# Side-chain requirements of a minibinder against an Azospirillum lipocalin-like protein

The surface covered by the binder was a stretch of β-strands, with an adjoining loop, on a lipocalin-like domain-containing protein from Azospirillum. It presented a small hydrophobic patch of phenylalanine, isoleucine and valine, surrounded by threonines, serines and a largely acidic rim.

Target sequence: MTAARRCKVLGKWRLTEADQWDRAYLDLVEPAYIRFDEDGRSEMVFGALQADLGCETGVSIIFFDFEGNDEMTSIHGTGTAELAEDESLEVEISIHHGDEILIKAHRW

Starting design, a minibinder of 81 residues: SLKKFHREVMKAKSQKKAEKVANEIAKILLDELERLLDSGEDHELEILNIANLIRFLKRNYDKGFSEETLEGIKRVLGRLN

Two binder helices met this surface. Helix 1 laid His6 across target residues Thr78, Gly79 and Thr80, and directed Lys3 and Arg7 at a cluster of target glutamates. Helix 3 ran from the target's Val59 loop, over its Phe63, to its Glu56 and Asp65.

Every statement about binding below, like every structure, came from computation rather than measurement. In each round, mutations were made in the best design so far, called the template, and the variant was compared with it.

## 1. Positions 44 and 59

What Glu44→Gly and Arg59→Tyr produced in the binder was far weaker predicted binding. In the template, Glu44 formed a salt bridge with target Arg5, while Arg59 paired with target Glu56 and Asp65 and hydrogen-bonded to the backbone of target Gly54. The variant could not be placed reliably. Tyrosine lacks the charge that suits this acidic site, and glycine tends to destabilize helices, so either could have contributed.

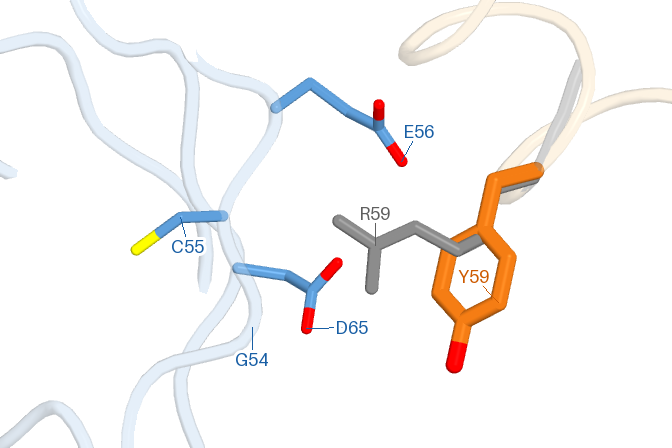
Arg59→Tyr overlaid on the template's pose, with the old side chain in gray, the new one in orange and target Gly54, Glu56 and Asp65 in blue. Only one of the repeated predictions is pictured each time, with dashes for its possible hydrogen bonds; only those that persist from model to model count as bonds in the text.

## 2. Positions 7 and 10

When Arg7→Lys with Met10→Lys was set against the template, the predicted advantage lay heavily with the template. Arg7 had formed a salt bridge with target Glu92, and Met10 had rested against target Ser94. The mutations reshaped one charged group and added another in place of a nonpolar contact, but without a dependable model their effects could not be traced.

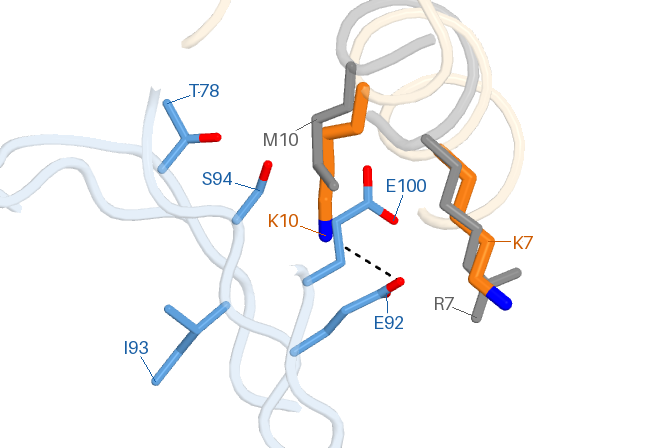
Arg7→Lys and Met10→Lys beside target Thr78, Glu92 and Ser94.

## 3. Positions 49 and 53

The variant carrying Asn49→Val and Leu53→Tyr was predicted to be a much weaker binder than the template. Asn49 had hydrogen-bonded to the backbone of target Val59 and touched target Ile61, while Leu53 lay against target Phe63. No trustworthy arrangement emerged. Valine cannot make a side-chain hydrogen bond, and tyrosine may have been too bulky for the leucine's place.

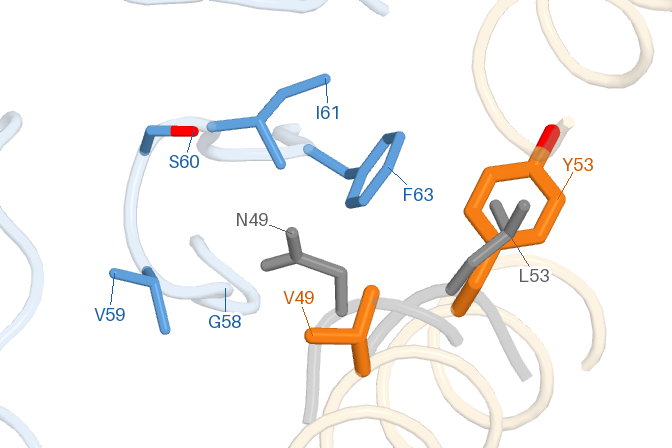
Asn49→Val and Leu53→Tyr with target Val59, Ile61 and Phe63.

## 4. Positions 52 and 56

Introducing Asn52→Asp and Phe56→Val into the binder greatly decreased its predicted affinity. Phe56 had spanned target Glu56, Phe63, Phe64 and Thr78, and Asn52 had lain along target residues 56 to 58, bonding to the backbone of Thr57. The new contacts were uncertain. Valine probably left much of the ring's space empty, while aspartate would have brought a negative charge close to target Glu56.

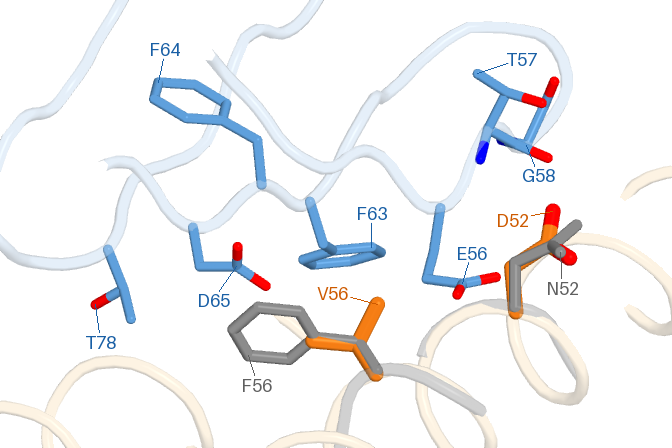
Asn52→Asp and Phe56→Val overlaid on the template's pose, near target Glu56, Thr57 and Phe63.

## 5. Position 53

If the binder took on Leu53→Phe, its engagement with the target was expected to be impaired. Leucine had contacted target Phe63, whereas the variant had no well-defined position on the target. Since both side chains are hydrophobic, this single mutation suggested a constraint of size or shape: a rigid ring may not fit where the smaller, branched leucine did.

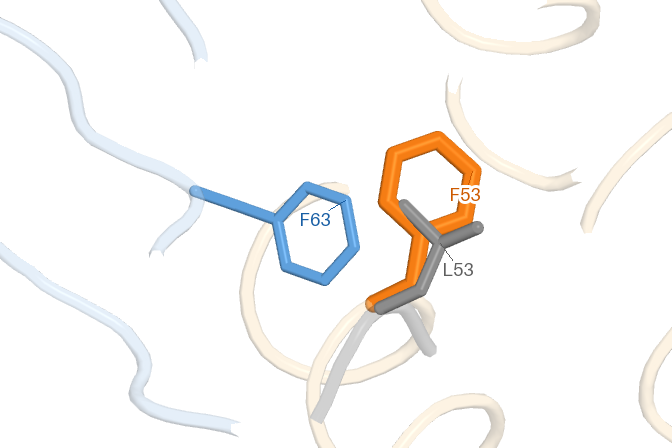
Leu53→Phe opposite target Phe63.

## 6. Positions 49 and 53

Asn49→Glu with Leu53→Met produced far weaker computed binding. The modelled complex was too uncertain to show what became of the contacts with target Val59, Ile61 and Phe63. Glutamate reaches one carbon further than asparagine and may have overshot the loop backbone, while flexible methionine may have filled the leucine's site less well.

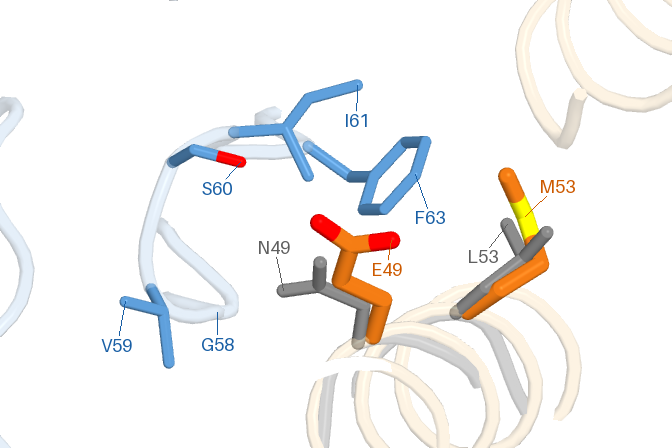
Asn49→Glu and Leu53→Met overlaid on the template's pose, near target Val59, Ile61 and Phe63.

## 7. Positions 3 and 56

Between the template and the variant with Lys3→Glu and Phe56→Asp, the prediction strongly favored the template. Lys3 had formed salt bridges with target Glu82, Glu90 and Glu92, and Phe56 had covered the patch around target Phe63. No credible binding geometry was obtained. Both mutations aimed carboxylates at an already acidic face, so repulsion and lost hydrophobic contact were both plausible causes.

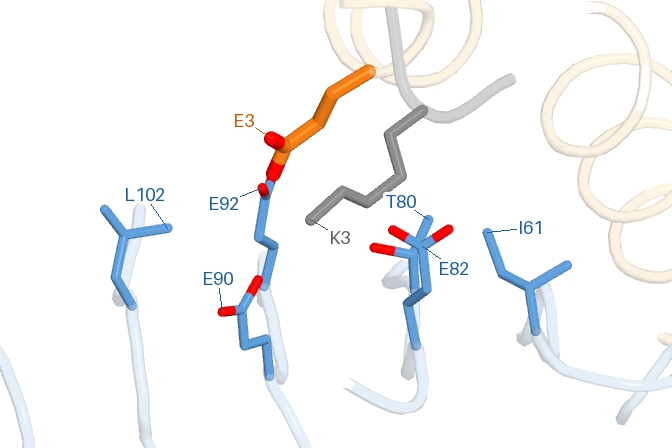
Lys3→Glu overlaid on the template's pose, among target Glu82, Glu90 and Glu92.

## 8. Positions 7 and 60

The Arg7→Gln and Asn60→Val variant was modelled as a weaker binder than the template. Its placement was unresolved, but neutral glutamine could not reproduce the salt bridge from Arg7 to target Glu92, nor valine the hydrogen bond from Asn60 to target Asp65. Either loss might have mattered, and the starting design remained the template.

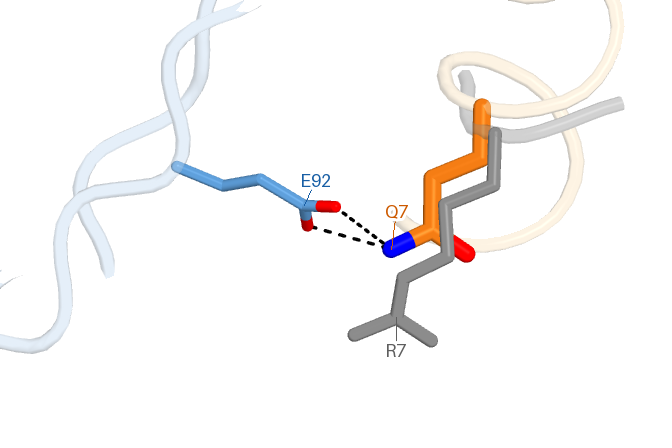
Arg7→Gln beside target Glu92.

## 9. Position 45

Introducing Leu45→Glu greatly increased the binder's predicted affinity. Leucine had only rested on target Val59; glutamate kept that contact and added a hydrogen bond to target Ser60. Elsewhere, binder Asn49 also bonded to Ser60 and binder Ser1 to target Glu82, while binder Glu44 lost its salt bridge to target Arg5 and binder Arg59 its packing against target Glu56.

The loop apparently suited a side chain whose carbon stem could cover the valine while its polar tip reached the serine. Glu45 was carried forward in the new template.

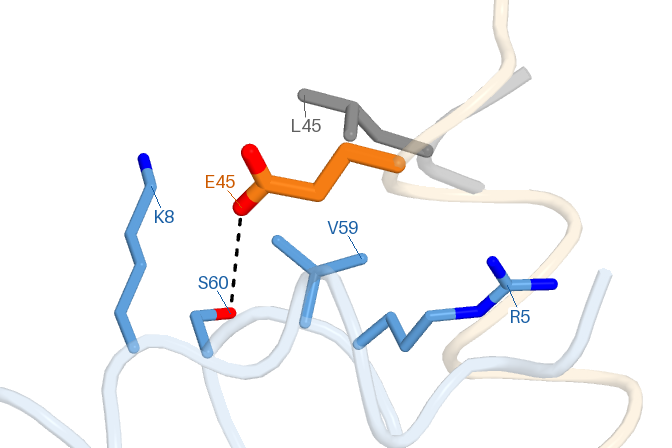
Leu45→Glu with target Arg5, Lys8, Val59 and Ser60.

## 10. Position 7

With Arg7→Lys alone, the binder's engagement was expected to be severely impaired. Lysine retained the salt bridge to target Glu92 and also packed against it, and the only loss was the hydrogen bond from binder Ser1 to target Glu82. These contacts did not explain so large an effect, although positive charge alone seemed insufficient at this position.

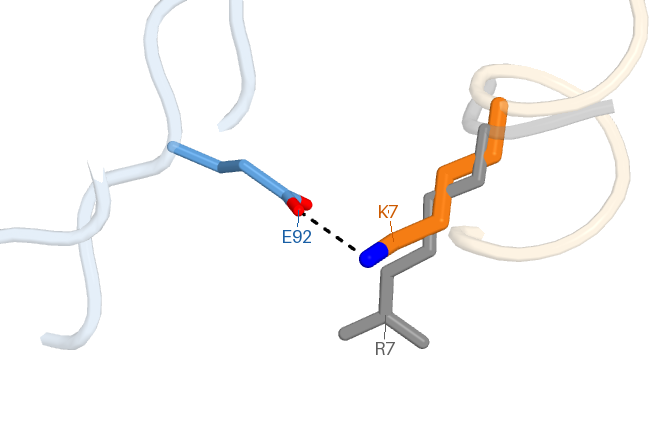
Arg7→Lys facing target Glu92.

## 11. Positions 55 and 59

What Arg55→His and Arg59→Lys produced together was tighter predicted binding. His55 lay against target Glu56, as the arginine had. Lys59 kept the salt bridge to target Asp65 but gave up the one to Glu56, along with the contacts to target Gly54. The gain was thus not evident from the contacts, and could not be assigned to either mutation. Both entered the template.

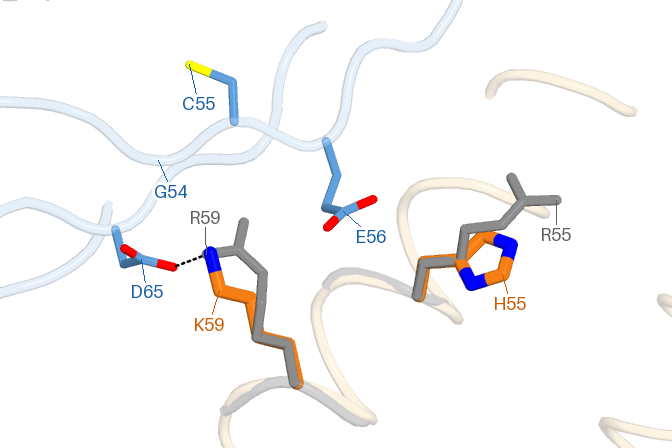
Arg55→His and Arg59→Lys near target Gly54, Glu56 and Asp65.

## 12. Positions 56 and 60

Comparing Phe56→Tyr plus Asn60→Ser with the template gave the template a large computed advantage. Tyr56 still touched target Glu56 and Phe63 and gained a hydrogen bond to target Asp65, but lost target Phe64 and Thr78. Ser60, like the asparagine in this template, only grazed Asp65.

Contacts also shifted along helix 1, where binder His6 met target Phe63 but lost its hydrogen bond to Thr78. The added hydroxyl may have drawn the ring at position 56 out of its seat, although the serine's contribution was not separated.

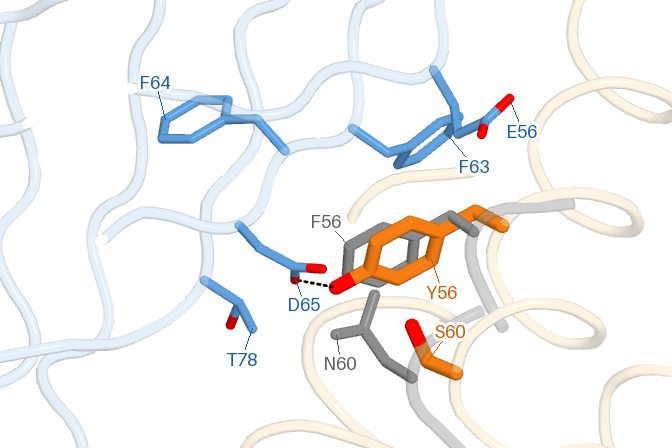
Phe56→Tyr and Asn60→Ser with target Phe63, Phe64, Asp65 and Thr78.

## 13. Positions 3 and 60

The variant with Lys3→Arg and Asn60→Arg was predicted to bind far more weakly than the template. Arg3 kept the salt bridges to target Glu82 and Glu90 and added one to Glu92. Arg60 turned a marginal contact with target Asp65 into a salt bridge and bonded to the backbone of target Gly54.

Against these and other gains, binder Ser1 and His6 lost their hydrogen bonds, and binder Met10 moved from target Ser94 to Thr78. The larger side chains may have displaced helix 1, but the contacts offered no firm explanation.

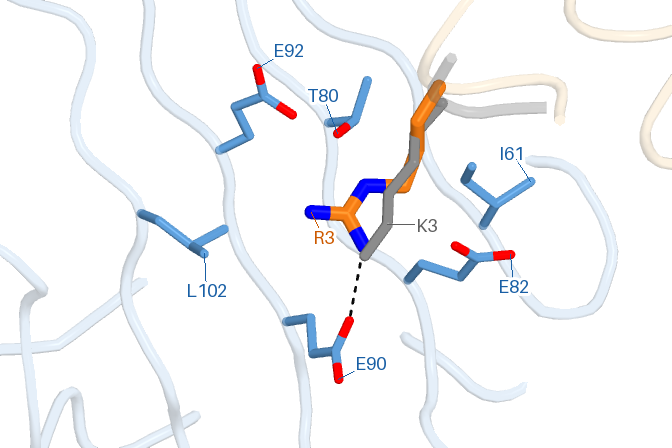
Lys3→Arg among target Ile61, Thr80, Glu82, Glu90 and Glu92.

## 14. Positions 45 and 49

Introducing Glu45→Gln and Asn49→Thr sharply decreased predicted affinity. In this template, Glu45 formed a salt bridge with target Lys8 besides its loop contacts, and Asn49 bonded to the backbone of target Val59 and Ser60 and to the serine's side chain. The variant could not be positioned with confidence. Glutamine would forfeit the charge pair, and threonine was perhaps too short to sustain the hydrogen bonds.

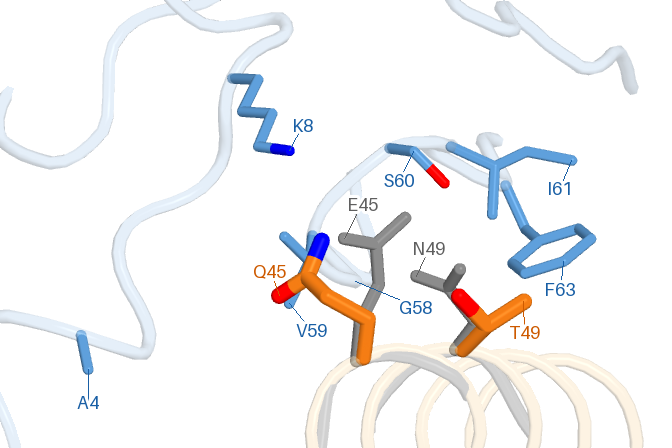
Glu45→Gln and Asn49→Thr overlaid on the template's pose, near target Lys8, Val59 and Ser60.

## 15. Positions 6 and 52

If the binder took on His6→Tyr and Asn52→Ala, its engagement was expected to be enhanced. Tyr6 preserved the histidine's contacts with target Thr78, Gly79 and Thr80 and extended to target Phe63 and Glu92. It also added hydrogen bonds to target Ser94 and the backbone of Thr78 and Gly79. Ala52 gave up the backbone hydrogen bond to target Thr57, and settled against that residue and Phe63.

The larger ring plausibly covered the strands more fully, helped by the absent side chain at Gly79, while alanine favors a helix. Neither mutation was tested alone, and both were carried forward.

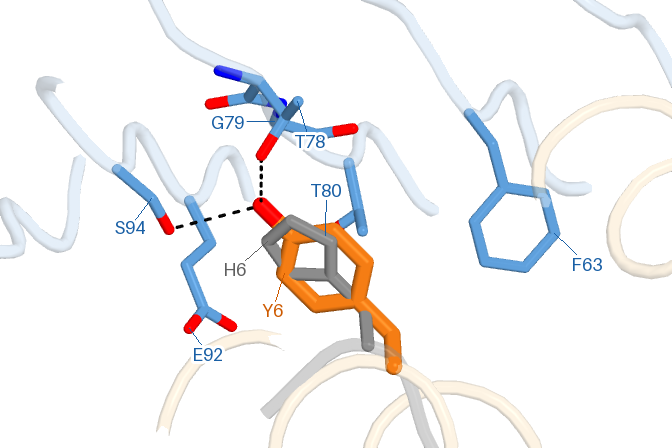
His6→Tyr over target Phe63, Thr78, Gly79, Thr80, Glu92 and Ser94.

## 16. Position 6

Tyr6→Trp left predicted binding essentially unaltered. Tryptophan covered the same target residues and packed against Ser94, but of the tyrosine's hydrogen bonds it kept only the one to the side chain of target Thr78. Broad aromatic coverage may therefore have mattered more than the individual bonds. The template retained Tyr6.

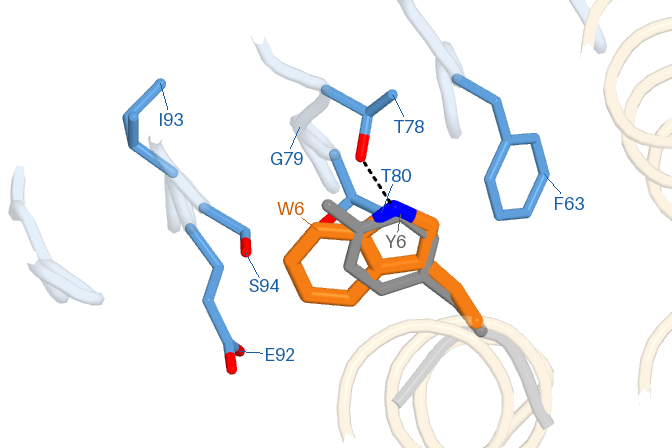
Tyr6→Trp over target Phe63, Thr78, Gly79, Thr80 and Ser94.

## 17. Positions 45 and 49

Set against Glu45→Tyr with Asn49→Trp, the template held a wide predicted advantage. The variant had no reliable bound structure. Two bulky rings had replaced the side chains that bonded to the target's Val59–Ser60 loop and paired with its Lys8, so crowding and the loss of polar contacts were both likely.

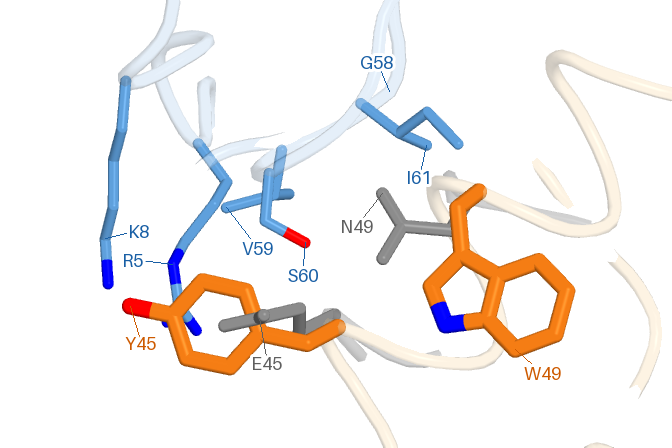
Glu45→Tyr and Asn49→Trp overlaid on the template's pose, near target Lys8, Val59, Ser60 and Ile61.

## 18. Position 49

The Asn49→Asp variant was about the same as the template in predicted binding. Aspartate, nearly identical to asparagine in shape, kept the hydrogen bonds to target Val59 and Ser60 and the contact with target Ile61, while binder Ile47 newly touched target Met1. Length and hydrogen-bonding geometry seemed to count for more here than charge. Asn49 stayed in the template.

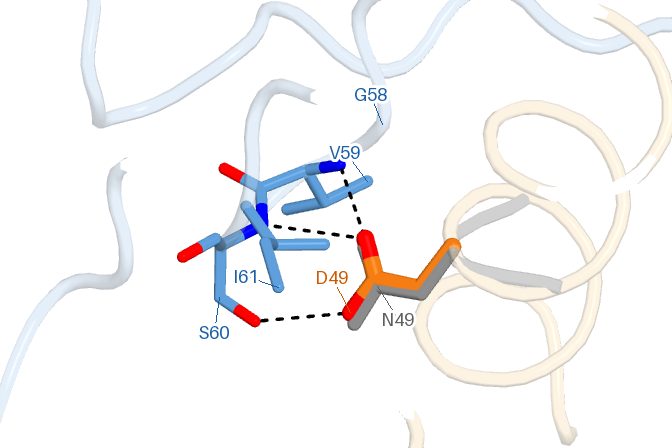
Asn49→Asp beside target Gly58, Val59, Ser60 and Ile61.

## The best design and the preferences of the target

The highest-ranked design was the template established in round 15. It differed from the start by His6→Tyr, Leu45→Glu, Asn52→Ala, Arg55→His and Arg59→Lys, and was predicted to bind far better, through a confidently modelled interface.

Final sequence: SLKKFYREVMKAKSQKKAEKVANEIAKILLDELERLLDSGEDHEEEILNIAALIHFLKKNYDKGFSEETLEGIKRVLGRLN

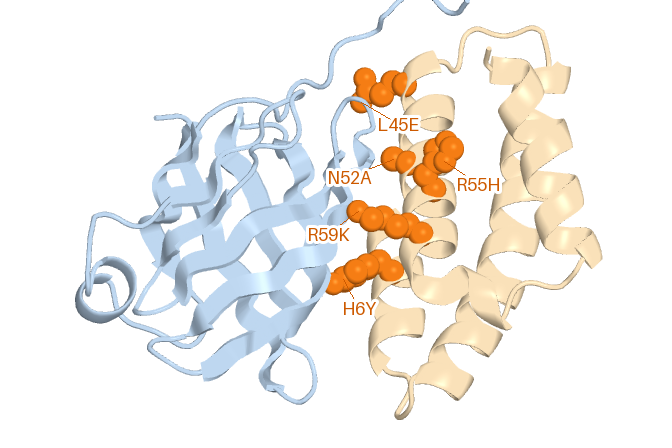
The final complex, with the target in pale blue, the binder in pale orange and the side chains that differ from the start as orange spheres.

On helix 1, the predictions favored a large aromatic residue, tyrosine or tryptophan, at position 6 over target Thr78 to Thr80. Lys3 and Arg7 flanked it and met the target's glutamates, with lysine a poor substitute for the arginine.

On helix 3, they favored glutamate at position 45 and a short polar residue, asparagine or aspartate, at 49 to hold the target's Val59–Ser60 loop. Leu53 and Phe56 formed the hydrophobic center on target Phe63, joined by Leu2 and Ala52. At the far end, His55 lay against target Glu56, and Lys59 and Asn60 engaged target Asp65. The evidence was most direct at binder positions 6, 7, 45, 49 and 53, where single mutations were compared.

The predictions argued against an aromatic ring at position 53 and, from paired mutations only, against replacing Phe56 or Lys3, putting longer or β-branched residues at 49, or directing carboxylates at the acidic rim. They favored side chains matched to each site in shape as well as charge, and additional salt bridges did not by themselves ensure a higher rank.